The target was a protein-tyrosine-phosphatase from Pseudomonadota.

Target sequence: MFNRILLVCVGNICRSPTAEHLLRESLPGSGIAIASAGISALVGHPIESTALAILGDHGHRPPPHRARQLNRELIHEANLVLVMEHGQIQDVIRLSPEARGKTFLLGKWLHNLEIPDPYRKGPEAFEHSYRLIERAVSSWAGRLRPRRQQVPGQPGQSA

Starting binder: MSPEEEEIARLSADSFREHMERILERLKENPGDDEARARLRRELRRLARAYRRFMDELRRRRAQ

Backbone model:
């Protein structure tokens, strides 16, 4: 039932495209649709160049990205909305009050860890945010990944 | 549904209920403010519909 996930940050060029790519890579073959948007997006812009370089340093080659503006329709289509900071929950709710039941921090499972905005703060800030995003994504992916079916006759399935 | 998916579903259901309860409290706190009460009632209706859709989907998934 959690098969359409929307990652949200402010600009949709640094944190949410990174989270989008990492979560998608963590859920291969799942059928889960993953997208991202920005509260005040730099509409049409690609992933920020430092964020892209950090992704490359960690072995990732994301597909082309164009930033897009968060709106009520995107929120409605999602089953789960994951934001970077507590204040962004309120921004989502302002657009769609009914989204309260499906909007959580990306860092929810890491004691509500917030992921700071690295924009214009240099490569060390981008690396820091990347590592936090990676941990937070891993915590969600472990909960979202479908269980594989075993072949018929698997021992130990009876209780 | 897997135990992990059930965990997320419980989190969502709890969040829906908690926020609907909070709206009901805010209605009690604003007995004479017709504009605030109208906004809160609209919020509550939207949230209740979303909760109903969520619970209907959850019931369907549990039946599979």
């Amino acid at each position: 039932m959690f098969n359409r996930i929307l990652l949200v940050c402010v600009g949709n060029i640094c944190r949410s495209p990174t989270a989008e790519h990492l979560l998608r890579e963590s859920l291969p073959g799942s059928g889960i649709a993953i997208a991202s948007a920005g509260i005040s997006a730099l509409v049409g812009h690609p992933i920020e160049s430092t964020a892209l370089a950090i992704l490359g340093d960690h072995g990732h080659r994301p597909p082309p990205h164009r930033a897009r503006q968060l709106n009520r329709e995107l929120i409605h289509e999602a089953n789960l909305v994951l934001v970077m900071e507590h204040g962004q929950i309120q921004d989502v709710i302002r657009l769609s009050p009914e989204a309260r039941g499906k909007t959580f921090l990306l860092g929810k499972w890491l004691h509500n860890l917030e992921i700071p905005d690295p924009y214009r703060k240099g490569p060390e800030a981008f690396e820091h945010s990347y590592r936090l995003i990676e941990r937070a994504v891993s915590s969600w992916a472990g909960r979202l990944r479908p269980r594989r079916q075993q072949v018929p006759g698997q021992p130990g399935q009876s209780a | 549904m897997s135990p992990e998916e059930e965990e997320i579903a419980r989190l969502s259901a709890d969040s829906f209920r908690e926020h609907m309860e909070r709206i009901l409290e805010r209605l009690k706190e604003n007995p004479g403010d017709d504009e605030a009460r109208a906004r809160l009632r609209r919020e509550l209706r939207r949230l209740a519909r979303a909760y109903r859709r969520f619970m209907d989907e959850l019931r369907r998934r549990r039946a599979q």

Every structure here, and every gain, loss or tie, was computed rather than measured.

## Step 1: L11W, S12L, H19G, A50Y

We began with four substitutions in the starting binder, our first template. L11 lay against target F104, K108 and W109, and A50 against target E98; S12 hydrogen-bonded to the target's G101 backbone, and H19 to its R100.

Predicted binding was greatly reduced. No reliable pose emerged, perhaps because three larger side chains crowded the interface while glycine weakened the helix.

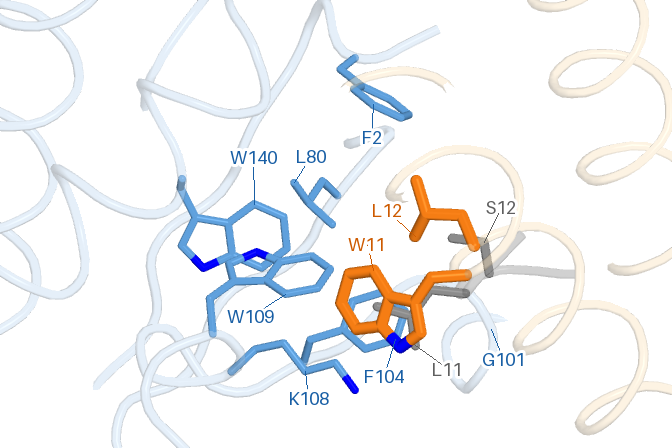
L11W and S12L near target G101, F104, K108 and W109, with old side chains gray, new ones orange and target residues blue. In every panel, a dashed line is a polar contact in that particular model; the text goes by what most predictions agree on, which may be fewer bonds.

## Step 2: F16M

Next, F16M replaced a ring on the binder's first helix that rested on target G101.

The variant ranked lower. Methionine still reached G101, but binder I8 lost target R143 and L144, and binder E4 its salt bridge to target R147. A flat ring may cover the exposed backbone at glycine better than a flexible chain does.

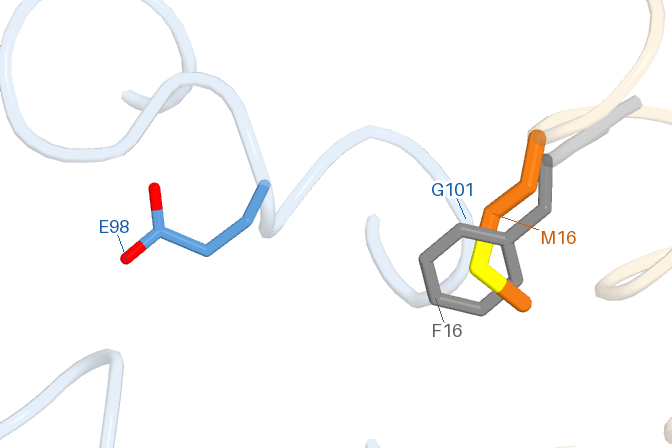
F16M beside target E98 and G101.

## Step 3: F16N, F54W

Here F16N changed that same ring over target G101, while F54W enlarged a second-helix residue touching target M1 and F2.

This pair was expected to hurt badly. The binder could not be placed with confidence; lost nonpolar surface at 16 or extra bulk at 54 could have been responsible.

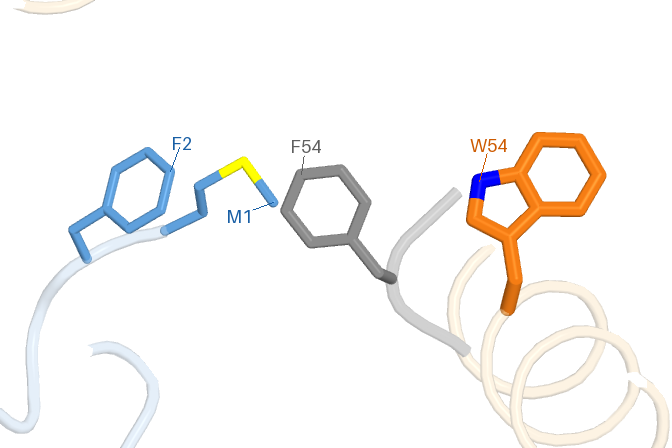
F54W, laid onto the template's pose, near target M1 and F2.

## Step 4: L47T

On the binder's second helix, L47T exchanged a leucine lying against target E98 for a smaller, polar residue.

Predicted binding improved, and this became the template. T47 only grazed target P97 and E98, while binder H19 switched its hydrogen bond from target R100 to the P97 backbone. Less bulk beside the charged E98 may have let this region settle differently.

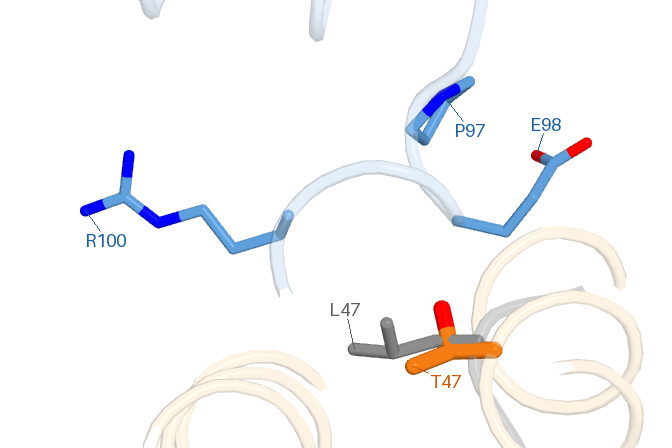
L47T beside target P97, E98 and R100.

## Step 5: I8A

Back on the first helix, I8A shortened a side chain nestled among target F2, W140, R143 and L144.

The design ranked far lower. It had no dependable pose, suggesting that alanine was too small to fill this largely hydrophobic site.

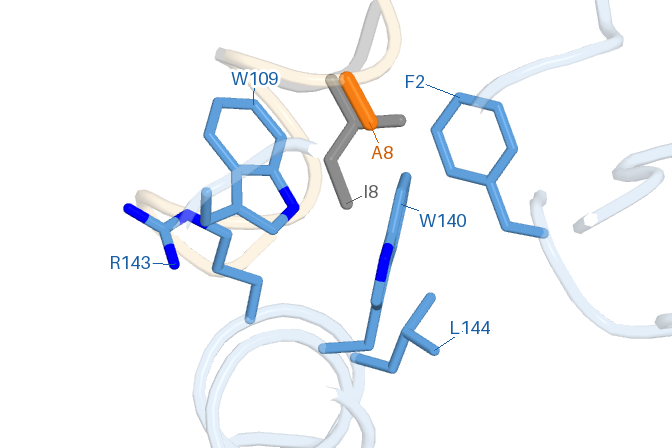
I8A, overlaid on the template's pose, among target F2, W140, R143 and L144.

## Step 6: E57F

What about an aromatic ring beside target M1? E57F put one there, replacing a second-helix glutamate that touched the methionine.

Predicted binding was sharply reduced. F57 kept that contact, but binder E5 lost its hydrogen bond to the target's M1 backbone, and both E5 and A9 lost target F2. The ring may have displaced the target's N-terminus.

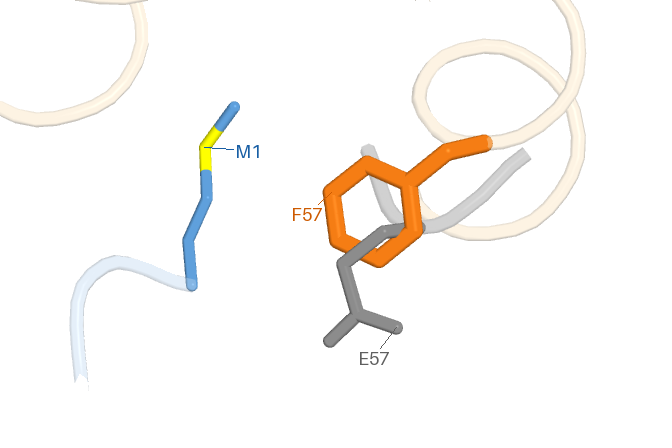
E57F next to target M1.

## Step 7: E7Q, S12H

E7Q neutralized a residue that touched target W109 and formed a salt bridge with R143. S12H replaced the serine bonded to the target's G101 backbone.

Together they ranked much lower. Q7 kept W109 and hydrogen-bonded to R143, while H12 traded the backbone bond for contact with target F2, K102 and F104. The new contacts apparently could not make up for the original polar interactions.

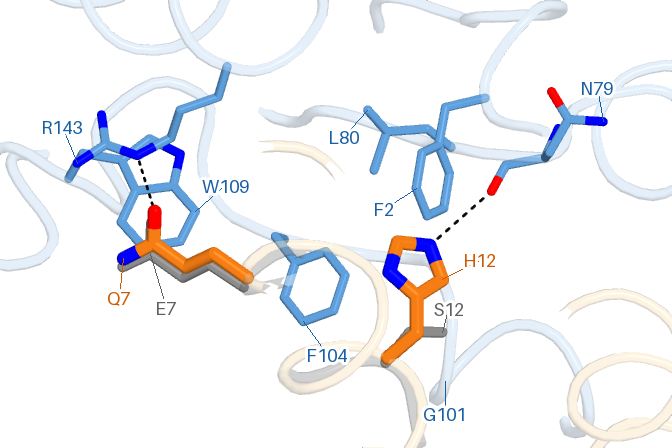
S12H and E7Q near target F2, G101, F104, W109 and R143.

## Step 8: I8V, H19W

I8V trimmed the residue among target F2, W140, R143 and L144. H19W enlarged the ring that lay on target R100 and bonded to the P97 backbone.

Predicted binding was greatly improved, and both substitutions joined T47 in the template. V8 gave up only L144. W19 retained histidine's contacts and reached target I93, while binder S12 gained target F104 and binder S15 another hydrogen bond to R100. Tryptophan's broad ring, still able to donate a hydrogen bond, offered a plausible explanation, but neither substitution was tested alone.

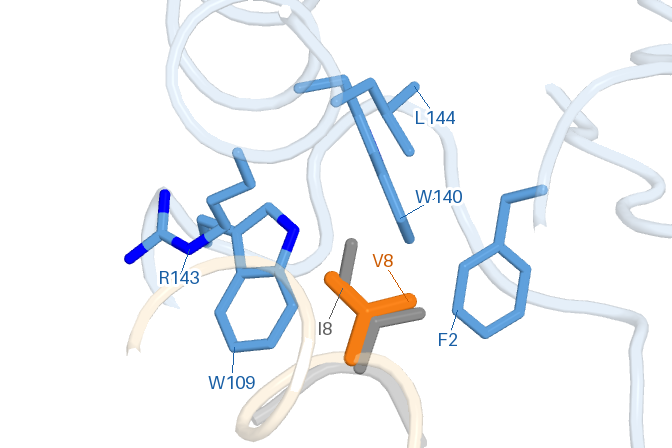
I8V among target F2, W140, R143 and L144.

## Step 9: L11I, R46K

L11I moved the branch point of the leucine against target F104, K108 and W109. R46K changed a residue touching target E98, near the similarly charged target R72.

The pair was expected to hurt considerably. Both residues kept their neighbors, and although binder E4 lost its bridge to target R147, the contacts did not readily explain so large a drop.

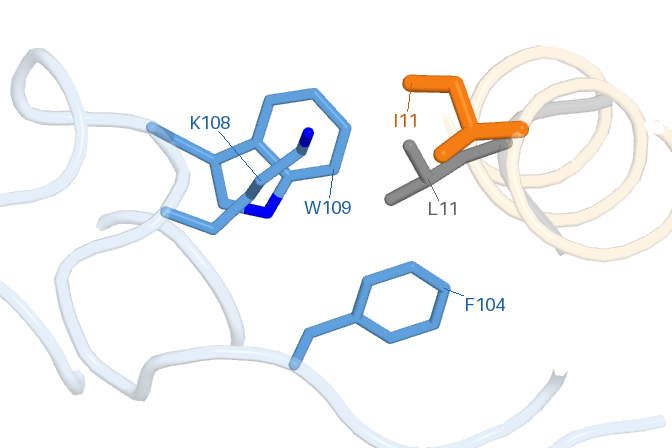
L11I against target F104, K108 and W109.

## Step 10: V8W

V8W placed the largest side chain where valine met target F2, W140 and R143.

It ranked far below the template. W8 retained only W140, the binder shifted, and its E4 and E5 lost interactions with the target. The site probably lacked room for tryptophan.

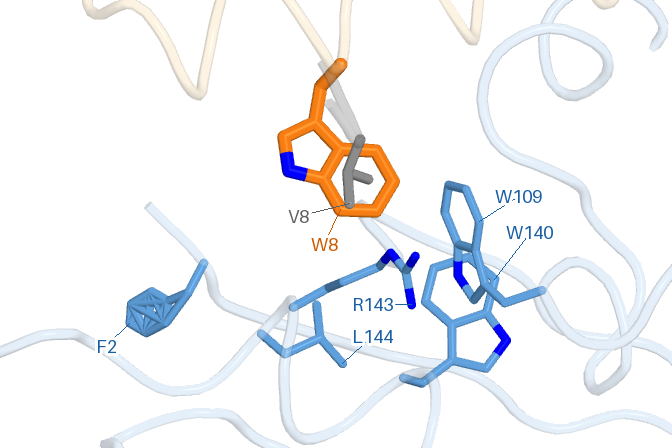
V8W among target F2, W140, R143 and L144.

## Step 11: S2D, P3R, E7I, W19E

S2D and P3R altered residues that respectively touched and brushed target R147. E7I replaced the partner of target W109 and R143, and W19E the ring contacting target I93, P97 and R100.

Predicted binding fell steeply. D2 stayed on R147, R3 found no stable partner, and I7 merely skimmed W109. E19 formed a salt bridge with R100 but lost I93 and P97. That new charge pair probably could not repay the combined losses.

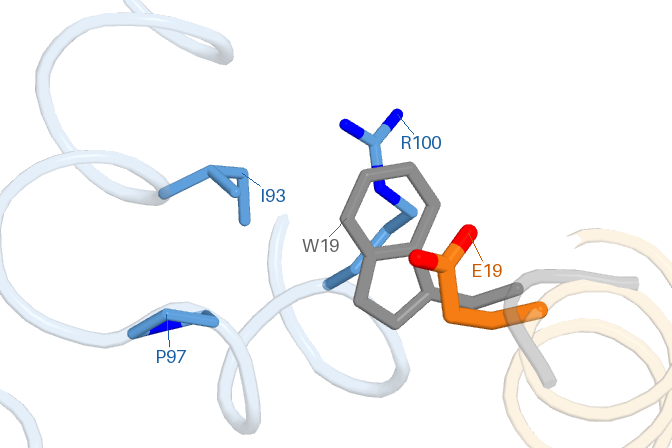
W19E beside target I93, P97 and R100.

## Step 12: V8I, W19M, T47L, R61L

V8I and T47L restored starting residues, the former by target F2, W140 and R143, the latter by target E98. W19M removed the ring at target I93, P97 and R100, and R61L changed a neighbor of target M1.

This combination ranked much lower. L47 and L61 kept their partners, but I8 lost R143 and M19 held only R100. Methionine's lack of a ring and a hydrogen-bond donor may have contributed.

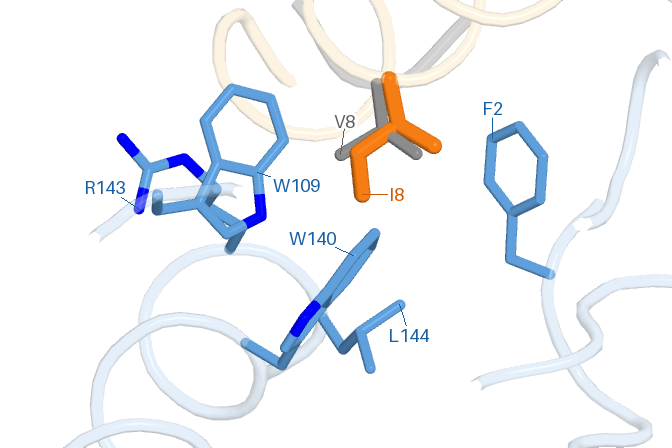
V8I near target F2, W140 and R143.

## Step 13: E5Q

E5Q removed the charge from a residue that touched target F2 and hydrogen-bonded to the target's M1 backbone.

Predicted binding was essentially unchanged, and the template kept E5. Q5 made only faint contact with target F2 and R143 through P146, and binder E4 lost its bridge to target R147. Neither that bridge nor the M1 bond therefore seemed essential.

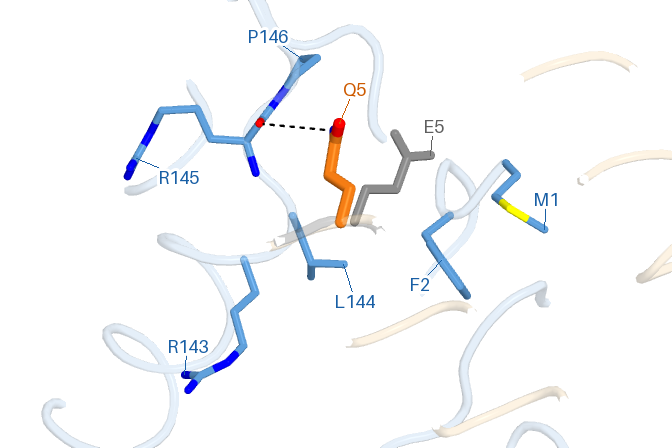
E5Q near target M1, F2 and R143 through P146.

## Step 14: S15L

Binder S15 sat against target G101 and F104, hydrogen-bonding to both the backbone and side chain of R100. S15L made it larger and nonpolar.

This was expected to hurt severely. No convincing pose remained, probably because leucine could neither fit the space nor replace the hydroxyl's bonds.

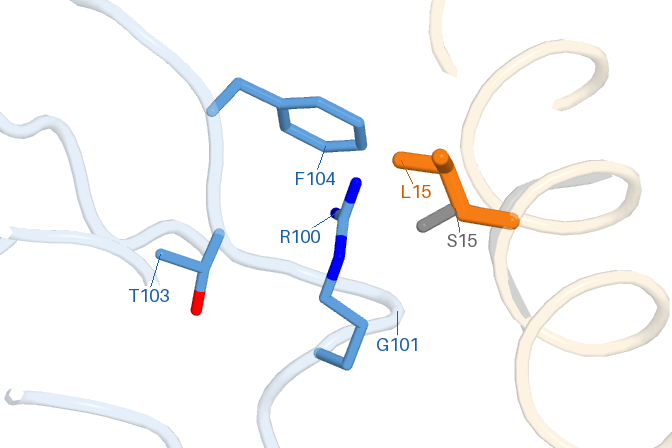
S15L, superimposed on the template's pose, near target R100, G101 and F104.

## Step 15: S2T, E5Q, F16Y, E43D

E5Q returned at the contact with target M1 and F2. With it came S2T, F16Y and E43D, at residues touching target R147, G101 and P97, respectively.

The design ranked higher and became the template. Q5 now hydrogen-bonded to the target's L144 backbone, the other three kept their partners, and binder E4 again lost its salt bridge. Since E5Q alone had been neutral, the gain presumably required at least one companion substitution.

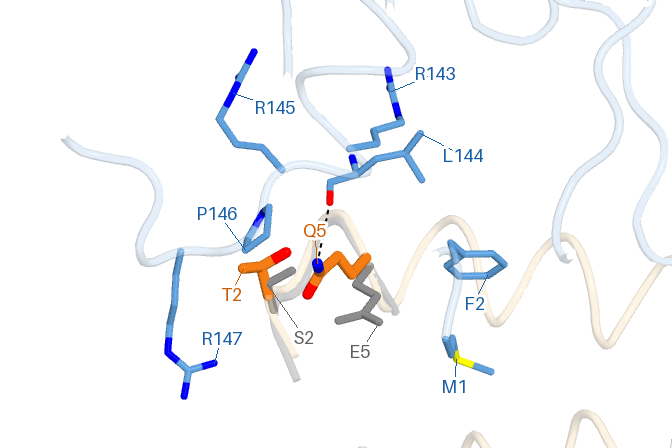
E5Q and S2T near target M1, F2, L144 and R147.

## Step 16: E4Q, Q5H, F54Y, E57D

E4Q changed a neighbor of target R143, and Q5H the residue bonded to target L144. F54Y and E57D altered residues against target M1, with F54 also touching target F2.

Predicted binding was strongly reduced. Q4 and H5 preserved their contacts, but Y54 scarcely reached F2, and D57 scarcely reached M1. A looser hold on the target's N-terminus was a plausible cause.

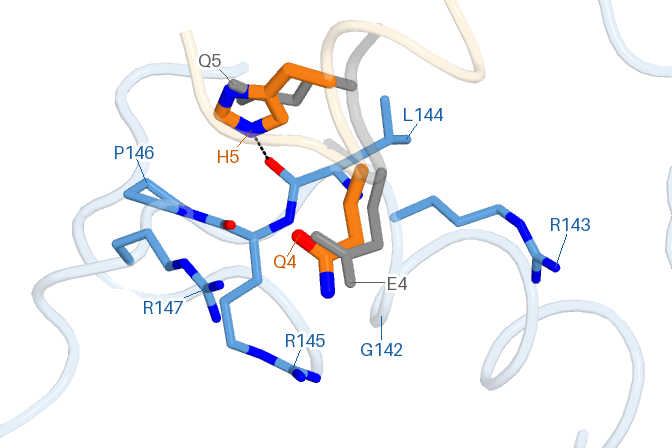
Q5H and E4Q near target R143, L144 and R147.

## Step 17: E57F

E57F was tried on the newer template, where the glutamate still rested against target M1.

It ranked lower. F57 touched that methionine, but binder F54 lost it, and binder A9 lost target F2, as in step 6. The added ring seemed to disturb existing packing.

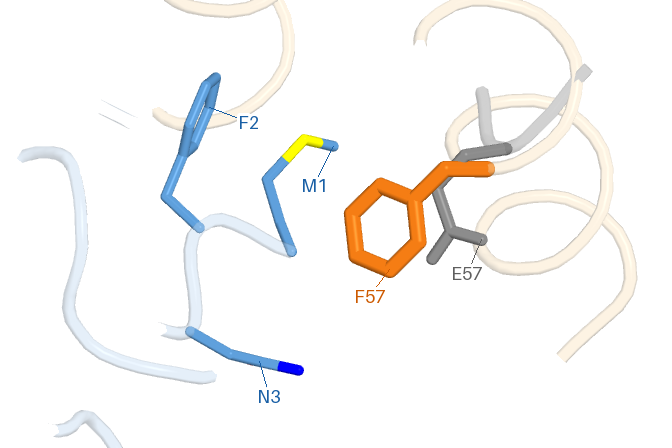
E57F beside target M1, F2 and N3.

## The resulting design and its lessons

The best design came from step 15 and ranked far above the start, carrying S2T, E5Q, I8V, F16Y, H19W, E43D and L47T.

Final binder: MTPEQEEVARLSADSYREWMERILERLKENPGDDEARARLRRDLRRTARAYRRFMDELRRRRAQ

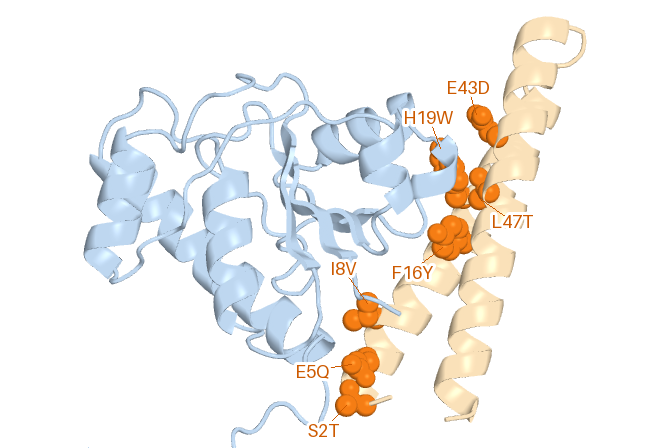
The final complex, with the target pale blue, the binder pale orange and side chains changed from the start as orange spheres.

So what did this target want? Along the binder's first helix, the predictions favored a medium, branched hydrophobic residue at 8, against target F2 and W140, and a small hydrogen-bonding serine at 15, by target R100. They favored an aromatic ring at 16 over target G101 and, alongside V8, tryptophan at 19 across target I93, P97 and R100. Binder E7, L11 and S12 also looked worth keeping, though they were only changed in combinations.

On the second helix, the predictions preferred threonine to leucine at 47, and retained F54 and E57 against the target's N-terminus. They disfavored alanine or tryptophan at 8, leucine at 15, methionine at 16 and phenylalanine at 57. Added bulk appeared useful only where it preserved the surrounding packing and hydrogen bonds.